A binder at this site on a Bacillales N-acetyltransferase had to cover exposed hydrophobic side chains while finding partners for the acidic and basic groups around them, since a charge buried alone is costly.

Target sequence: MEIKQTVNKFYVGEESQPSAEITFVPAGDQRFIIDHTFVSDDLRGQGMGLQLVERVVQHAREQGKMIVPLCPFAKKTIDQHQHLQDVLVK

Starting antibody Fv: VH: QVQLQQPGAELVKPGASVKLSCKASGYTSTNSLMHWVKQRPGRGLEWIGRIYDGGIYTKYNEKFKSKATLTVDKPSSTAYMQLSSLTSEDSAVYYCARLEISGKDDKEYWGQGTTLTVSS VL: QAVVTQESALTTSPGETVTLTCRSSTGAITNGWDTNWVQEKPDHLFTGLIGGTKNREPGVPARFSGSLIGDKAALTITGAQTEDEAIYFCALLLYFLMVFGGGTKLTVL

Co-folded model of the target and the binder:
């Protein structure tokens, strides 16, 4: 599955109706907020949610920004994977 | 313990505006999200919106976008919700709820609510 | 706008197990979505019970649990007690918005 990017999201499938997506918005100069994660039933159990979170984390690292995961899925995912926690706002 | 202090009641006239307050105390984390919720008898709970930090991120229920404005005064640790163009439909109990976002366990705390009465 | 539906009322007895459900008009509630449960007792006393669909909040009695059952989210009270008589709301995080259900009034007789 190819993960594609627009300005404020990473997604799989068609941009207008993605099969999976994660959205993030800038919050000031130093932070991204992850406010939504969606994975369709067809993609569940394949680690797609984790892959989307990993892509946002990598993006934040490249931009020198920290993450505030307001989406509960993203929060739980980062909490369960220590290698993603370097970018968490505490 | 985290506590959220809201005034018990507000009485206002139709057409006016009101600014409801929610003062947080006893918290150990500044990484938090404040929700605002409306309750009318027989109508359950309606989510109005959420505000993160000093307002660098705010989201509204579309139903309330033209009615409510959420702000935070960080020095006083007080969140505010302004309701405009008040009508009798705005008479309700309004709650603030604070979600502390931690590295381990999130915890949600509720204020006691403010009873807003819009009466001529 | 999404509608979140709960049973309007349920009656149980002390010691019984009761399950409250929460359904979304936008489709099945599945893993990857988030459902919170909040208890309202008299005089507007709200207590968060369950976050993240399954995570009991600190200080909440162990008899409360959250789960997914079929296409619904569920709150189960195992061994209900008289003090559990209350109104229970589910809140579903849809996209980046929160939608409350209508609440379930639980009577314990």
């Amino acid at each position: 599955m190819e993960i594609k990017q627009t300005v404020n999201k990473f997604y799989v499938g068609e941009e207008s109706q993605p099969s999976a997506e994660i959205t993030f918005v800038p919050a000031g100069d130093q932070r991204f907020i992850i406010d939504h994660t969606f994975v369709s039933d067809d993609l569940r159990g394949q680690g797609m949610g984790l892959q989307l979170v990993e892509r946002v984390v990598q993006h934040a690292r490249e931009q020198g920004k920290m993450i505030v995961p307001l989406c509960p899925f993203a929060k739980k995912t980062i909490d369960q994977h220590q290698h993603l926690q370097d970018v968490l706002v505490k | 313990q985290v506590q959220l202090q809201q005034p018990g009641a507000e009485l206002v006239k139709p057409g006016a505006s009101v600014k409801l307050s929610c003062k947080a105390s006893g918290y150990t984390s500044t990484n938090s999200l404040m929700h605002w919720v409306k309750q009318r008898p027989g109508r359950g709970l309606e989510w109005i919106g959420r505000i993160y930090d000093g307002g660098i991120y705010t989201k509204y229920n579309e139903k309330f976008k033209s009615k409510a404005t959420l702000t935070v005064d960080k020095p006083s640790s007080t969140a505010y919700m302004q309701l405009s163009s008040l009508t009798s439909e705005d008479s309700a109990v309004y709650y603030c709820a604070r979600l502390e976002i931690s590295g381990k366990d999130d915890k949600e705390y509720w204020g006691q609510g403010t009873t807003l009465t819009v009466s001529s | 706008q999404a509608v979140v539906t709960q049973e309007s009322a349920l009656t149980t007895s002390p010691g019984e197990t009761v399950t409250l459900t929460c359904r979304s008009s936008t489709g099945a509630i599945t893993n990857g979505w988030d459902t919170n449960w909040v208890q309202e007792k008299p005089d507007h006393l709200f207590t968060g019970l369950i976050g993240g669909t399954k995570n009991r909040e600190p200080g909440v009695p162990a008899r409360f649990s959250g789960s997914l059952i079929g296409d619904k989210a569920a709150l189960t009270i195992t061994g209900a007690q008289t003090e559990d008589e209350a109104i229970y709301f589910c809140a579903l995080l849809l996209y980046f918005l929160m939608v409350f259900g209508g609440g379930t009034k639980l009577t314990v007789l």

HC and LC denote the antibody's heavy and light chains, each numbered sequentially; residues without either label belong to the target. All structures and binding effects came from computation, and none was measured.

The first step was HC Y57R, replacing a CDR-H2 tyrosine that lay against Ile33, Asp35 and Leu70 and hydrogen-bonded to Asp35. The predicted effect was negative, and the mutation was dropped. No reliable pose emerged. Arginine could pair with aspartate, but probably could not replace a ring covering hydrophobic neighbors.

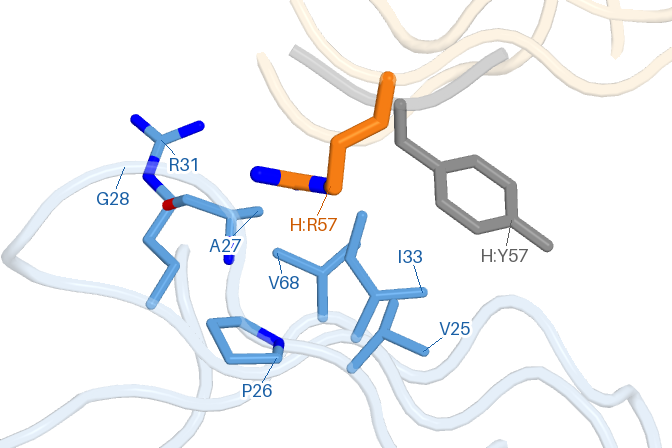
HC Y57R overlaid on the earlier pose near Val25, Arg31 and Ile33, with the old side chain gray, the new one orange and target residues blue. Throughout, dashed lines are the polar contacts of just the one model drawn; the description keeps to bonds found in a majority of the models.

Next came HC I101V and HC S102D in CDR-H3, where the isoleucine grazed Leu70 and the serine had no steady partner. The modelled interface deteriorated, and neither was kept. With the pose uncertain, the shorter side chain and the added charge could not be judged separately.

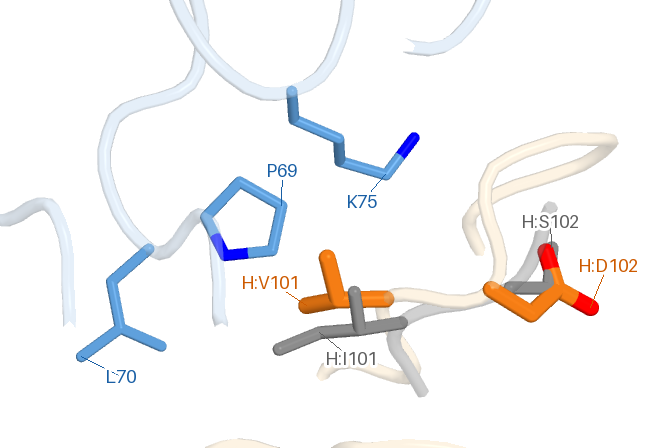
HC I101V and HC S102D with Pro69, Leu70 and Lys75.

HC K59F replaced a CDR-H2 lysine just within reach of Asp35. It was expected to hurt and was discarded. The pose was again unreliable; a positive charge may suit that carboxylate better than a nonpolar ring does.

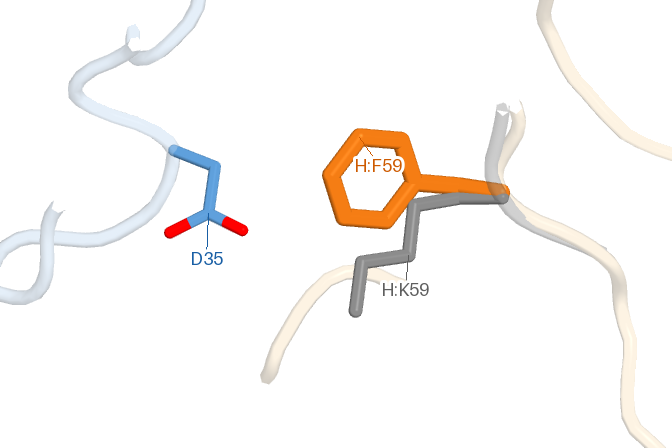
HC K59F overlaid on the earlier pose beside Asp35.

HC G55E altered a CDR-H2 glycine with no regular contact. The modelled interface improved greatly, and this became the working design. The glutamate found no partner either, but HC Ile101 settled against Leu70 and LC Asn55 hydrogen-bonded to Lys76. The benefit seemed indirect, perhaps through loop shape.

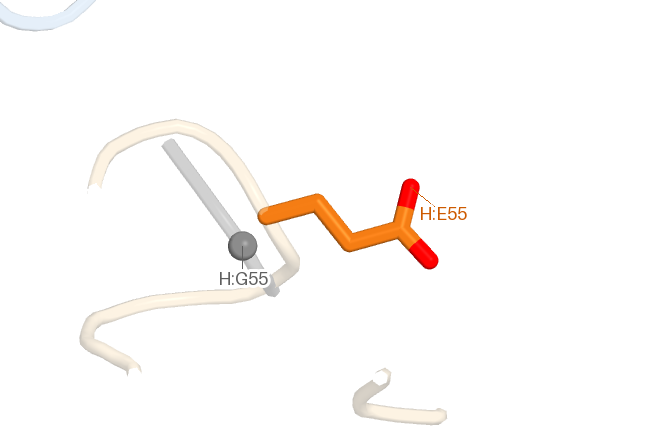
HC G55E, with no target residue close enough to draw.

HC Y52W enlarged a CDR-H2 tyrosine that hydrogen-bonded to Arg31 and rested on Ile33 and Val68. The predicted effect was strongly negative, so tyrosine stayed. The complex could not be placed with confidence. Tryptophan lacks the hydroxyl and may also have been too bulky.

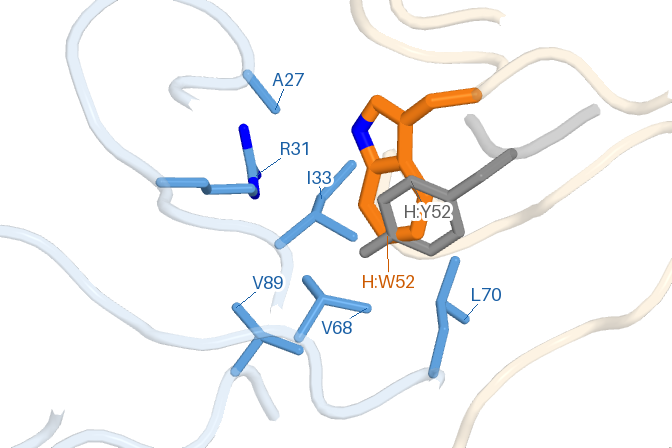
HC Y52W among Arg31, Ile33 and Val68.

The following step combined HC G103R, at a glycine whose backbone bonded to Lys75, with LC T30I, at a threonine brushing Asp41. The predicted effect was neutral, and the pair was not adopted. Both contacts persisted. LC Gly32 gained a backbone bond to Arg44 and LC Trp33 met Phe38, possibly offsetting packing lost by HC Asn31 on Val89 and LC Asp34 on Pro72.

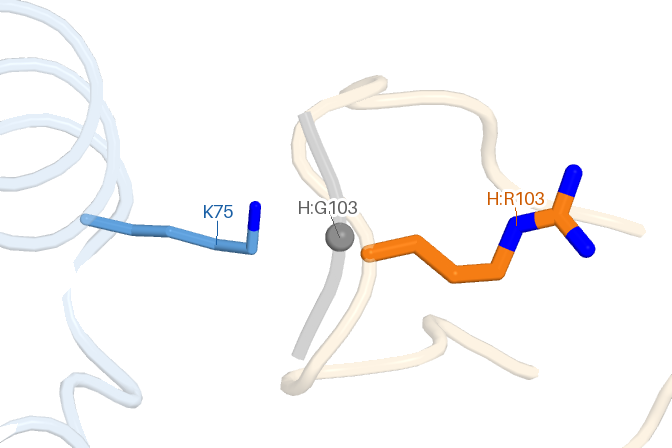
HC G103R beside Lys75.

LC E57I changed a CDR-L2 glutamate with no lasting contact. It was expected to hurt badly and was rejected. Isoleucine made no steady contact either. LC Asp34 gained a salt bridge to Lys76, but hydrogen bonds from HC Gly103 to Lys75 and LC Asn55 to Lys76 disappeared. Removing negative charge may have unsettled the approach to these lysines.

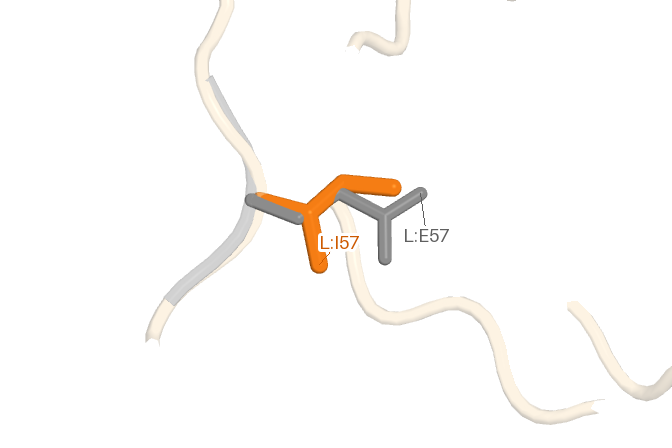
LC E57I, with the old binder overlaid on the new pose and no target residue nearby.

HC I101L and LC Y95D were then tried together, at an isoleucine packed against Leu70 and a CDR-L3 tyrosine lying on His36. The modelled interface improved, and both entered the working design. The pose shifted: leucine only skimmed Val68 and Leu70, while aspartate stayed against His36 and hydrogen-bonded to it and to the Thr37 backbone. HC Lys59 formed a salt bridge with Asp35, HC Arg50 reached Leu70 and HC Glu55 reached Ala27, although LC Asn55 released Lys76. A compact acceptor plausibly suited this polar strand, but neither mutation was tested alone.

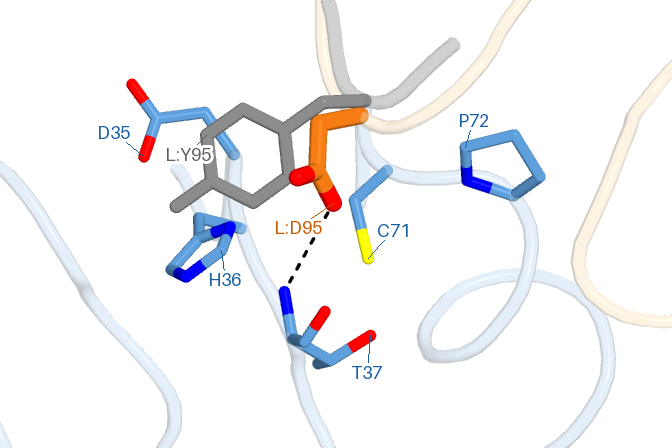
LC Y95D near His36 and Thr37, with the old binder overlaid on the new pose.

HC D105T removed a CDR-H3 charge that had no steady partner. The predicted effect was negative, and aspartate was retained. Threonine was likewise unengaged, and HC Thr30 gained a hydrogen bond to Arg31, so the contacts did not explain the decline.

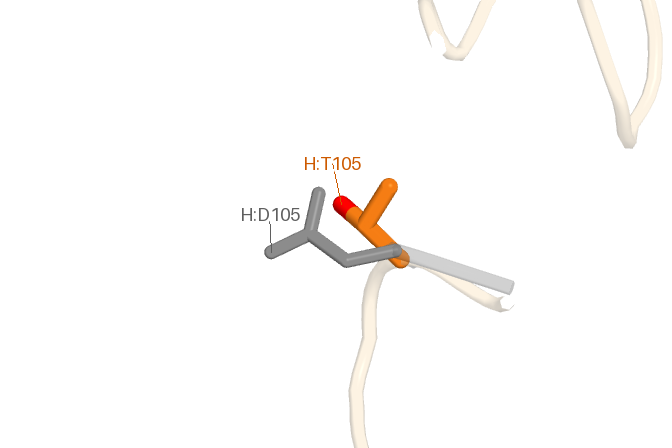
HC D105T, with no target residue in range.

HC Y52F returned to the tyrosine bonded to Arg31 and seated on Ile33 and Val68. The modelled interface deteriorated, and the working design stood. Phenylalanine packed against the same residues but lost the hydrogen bond. Together with the tryptophan result, this suggested that both ring size and hydroxyl mattered.

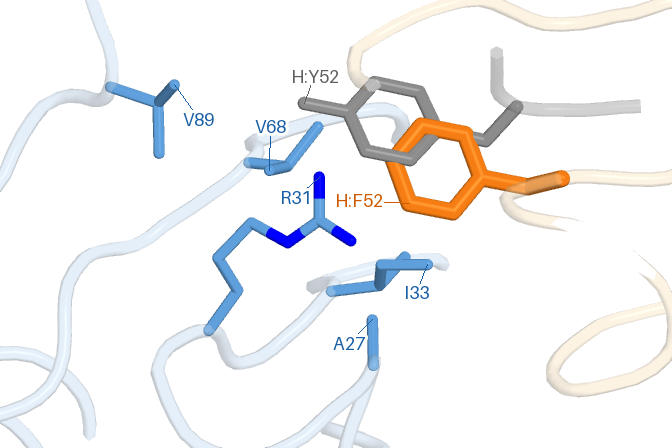
HC Y52F among Arg31, Ile33 and Val68.

HC S102P, at the unengaged serine, was paired with LC N31D, at a CDR-L1 asparagine with a backbone hydrogen bond to Lys76. The predicted effect was sharply negative; both were dropped. The new residues only brushed Lys75 and Lys76, respectively. HC Tyr52 gained Leu70, but the salt bridges from HC Asp106 to Lys75 and LC Asp34 to Lys76 broke. Either mutation might have distorted the loops facing the lysines.

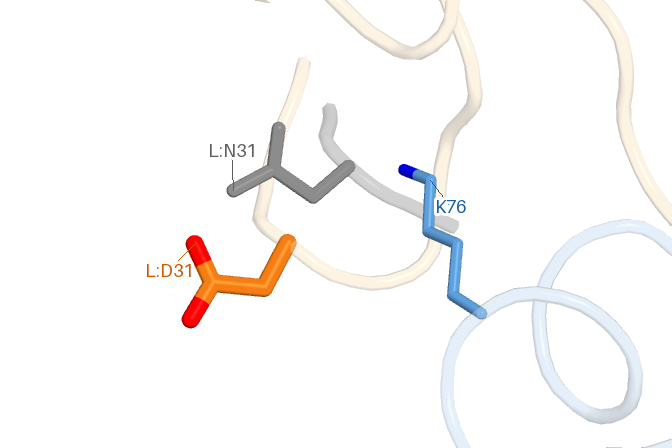
LC N31D beside Lys76.

HC G103I and LC G32F replaced glycines, the first backbone-bonded to Lys75 and the second faintly touching Pro72 and Phe73. The pair was expected to help and was carried forward. Isoleucine lay against Asp79, Gln85 and Leu88, and phenylalanine against Thr37, Val39, Arg44 and Phe73. The backbone bond to Lys75 passed to HC Ser102, HC Lys104 gained one to Asp79, and HC Arg50 left Leu70. Both side chains probably filled vacant, partly hydrophobic space, though their individual shares were unknown.

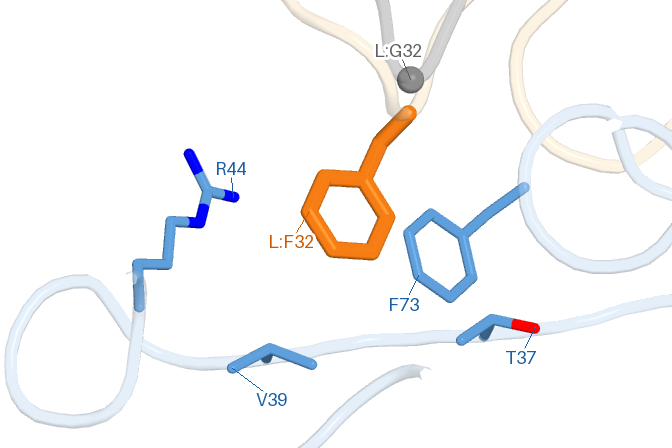
LC G32F among Thr37, Val39, Arg44 and Phe73.

Another step joined HC G54P with HC D105T, at positions without stable contacts. The modelled interface deteriorated, and the pair was set aside. Neither new residue engaged the target, while HC Ile103 and HC Lys104 lost their packing on Asp79. Since HC D105T had already been unfavorable alone, proline's role remained unclear.

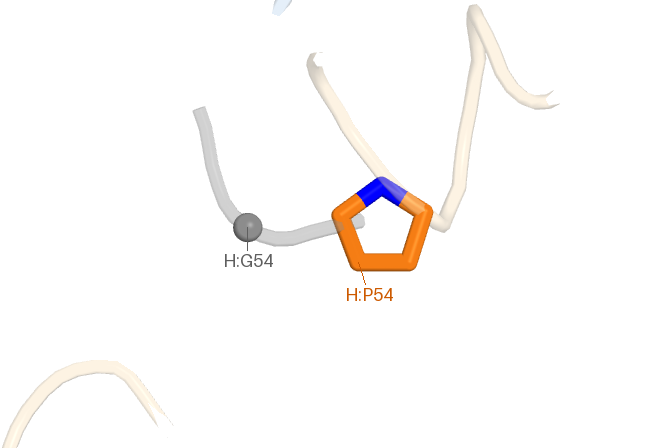
HC G54P, with the old binder overlaid on the new pose and no target residue nearby.

LC L93H replaced a leucine on Pro72, while LC D95Y reverted the aspartate bonded to His36 and Thr37. The predicted effect was heavily negative, and neither was kept. Histidine still met Pro72 and tyrosine met His36, but the aspartate's hydrogen bonds vanished, as did those from HC Asn31 to Val89 and HC Lys104 to Asp79. New CDR-H3 packing on Leu70, Lys75 and Ile78 apparently could not compensate. This fitted a role for the aspartate, although histidine may have contributed to the loss.

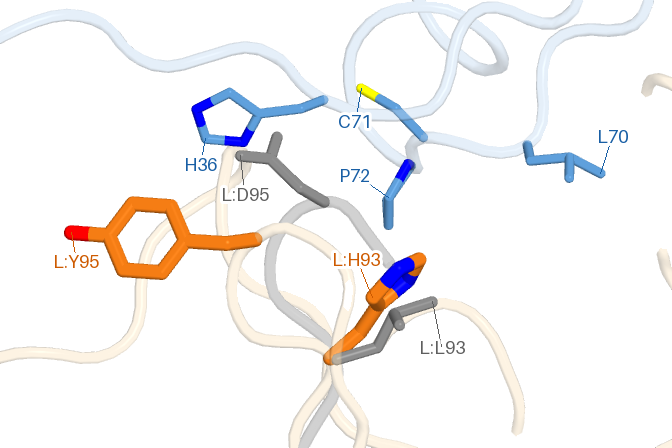
LC L93H and LC D95Y near His36 and Pro72, with the old binder overlaid on the new pose.

HC E108V changed an unpartnered CDR-H3 glutamate, and LC F96S a phenylalanine grazing Asp35. Expected to hurt, the combination was rejected. Neither replacement held a contact, HC Lys104 let go of Asp79, and the salt bridge from LC Asp34 to Lys76 was lost. The original residues may have supported neighboring loops.

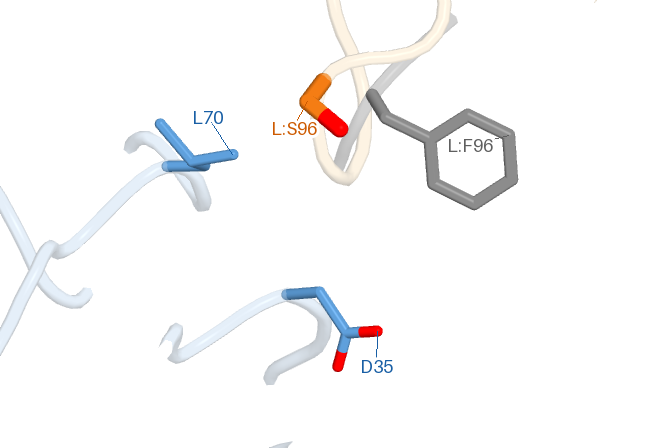
LC F96S near Asp35 and Leu70.

HC D105T was tried alone on the updated working design, where the aspartate still had no steady partner. The predicted effect was again negative, so aspartate stayed. Threonine gained nothing, and HC Lys104 lost its backbone bond and packing with Asp79. The aspartate perhaps helped shape CDR-H3 or complemented the nearby target lysines from a distance.

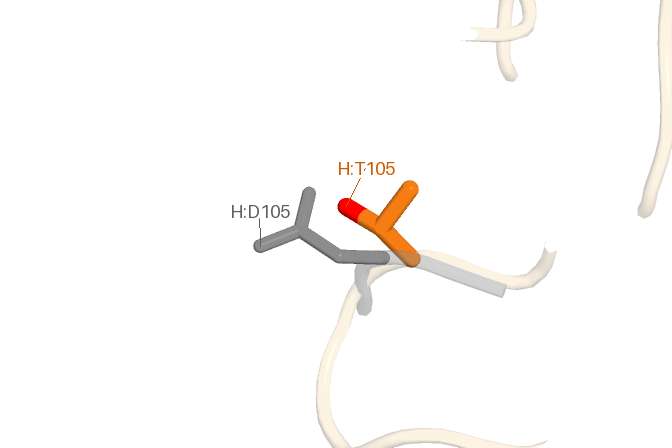
HC D105T, with no target residue near enough to show.

The best design carried HC G55E, HC I101L, HC G103I, LC G32F and LC Y95D. Its modelled interface was confident and greatly improved over the start.

Final sequence: VH: QVQLQQPGAELVKPGASVKLSCKASGYTSTNSLMHWVKQRPGRGLEWIGRIYDGEIYTKYNEKFKSKATLTVDKPSSTAYMQLSSLTSEDSAVYYCARLELSIKDDKEYWGQGTTLTVSS VL: QAVVTQESALTTSPGETVTLTCRSSTGAITNFWDTNWVQEKPDHLFTGLIGGTKNREPGVPARFSGSLIGDKAALTITGAQTEDEAIYFCALLLDFLMVFGGGTKLTVL

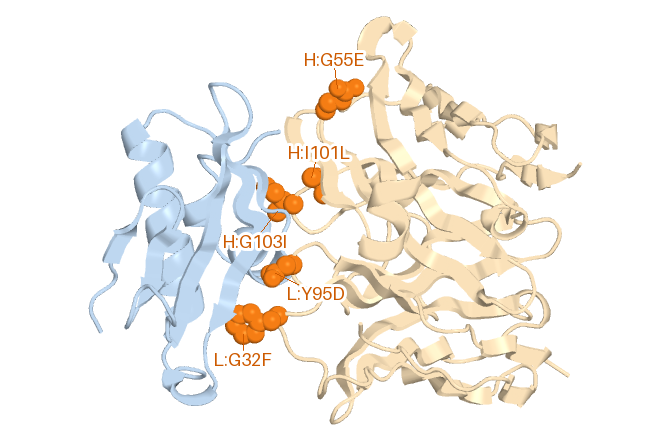
The final complex, with the target pale blue, the binder pale orange and the mutated side chains as orange spheres.

On the target's strands, the predictions favored tyrosines: HC Tyr52 and HC Tyr57 covered Ile33, Val68 and Leu70 between them while hydrogen-bonding to Arg31 and Asp35. They also favored, in paired mutations, a small acceptor at LC 95 for His36 and the Thr37 backbone, an aromatic at LC 32 beside Val39 and Phe73, and an aliphatic side chain at HC 103 near Leu88. The best model retained LC Leu93 on Pro72, HC Asn31 at the Val89 backbone, and carboxylates facing basic residues: HC Asp53 for Arg31, HC Asp106 for Lys75 and LC Asp34 for Lys76.

The predictions disfavored exchanging either tyrosine, putting a nonpolar ring at HC 59, or disturbing the loop contacts with Lys75, Lys76 and Asp79. They also favored keeping HC Glu55, HC Asp105 and LC Glu57, acidic residues that appeared to matter even without a steady partner on the target.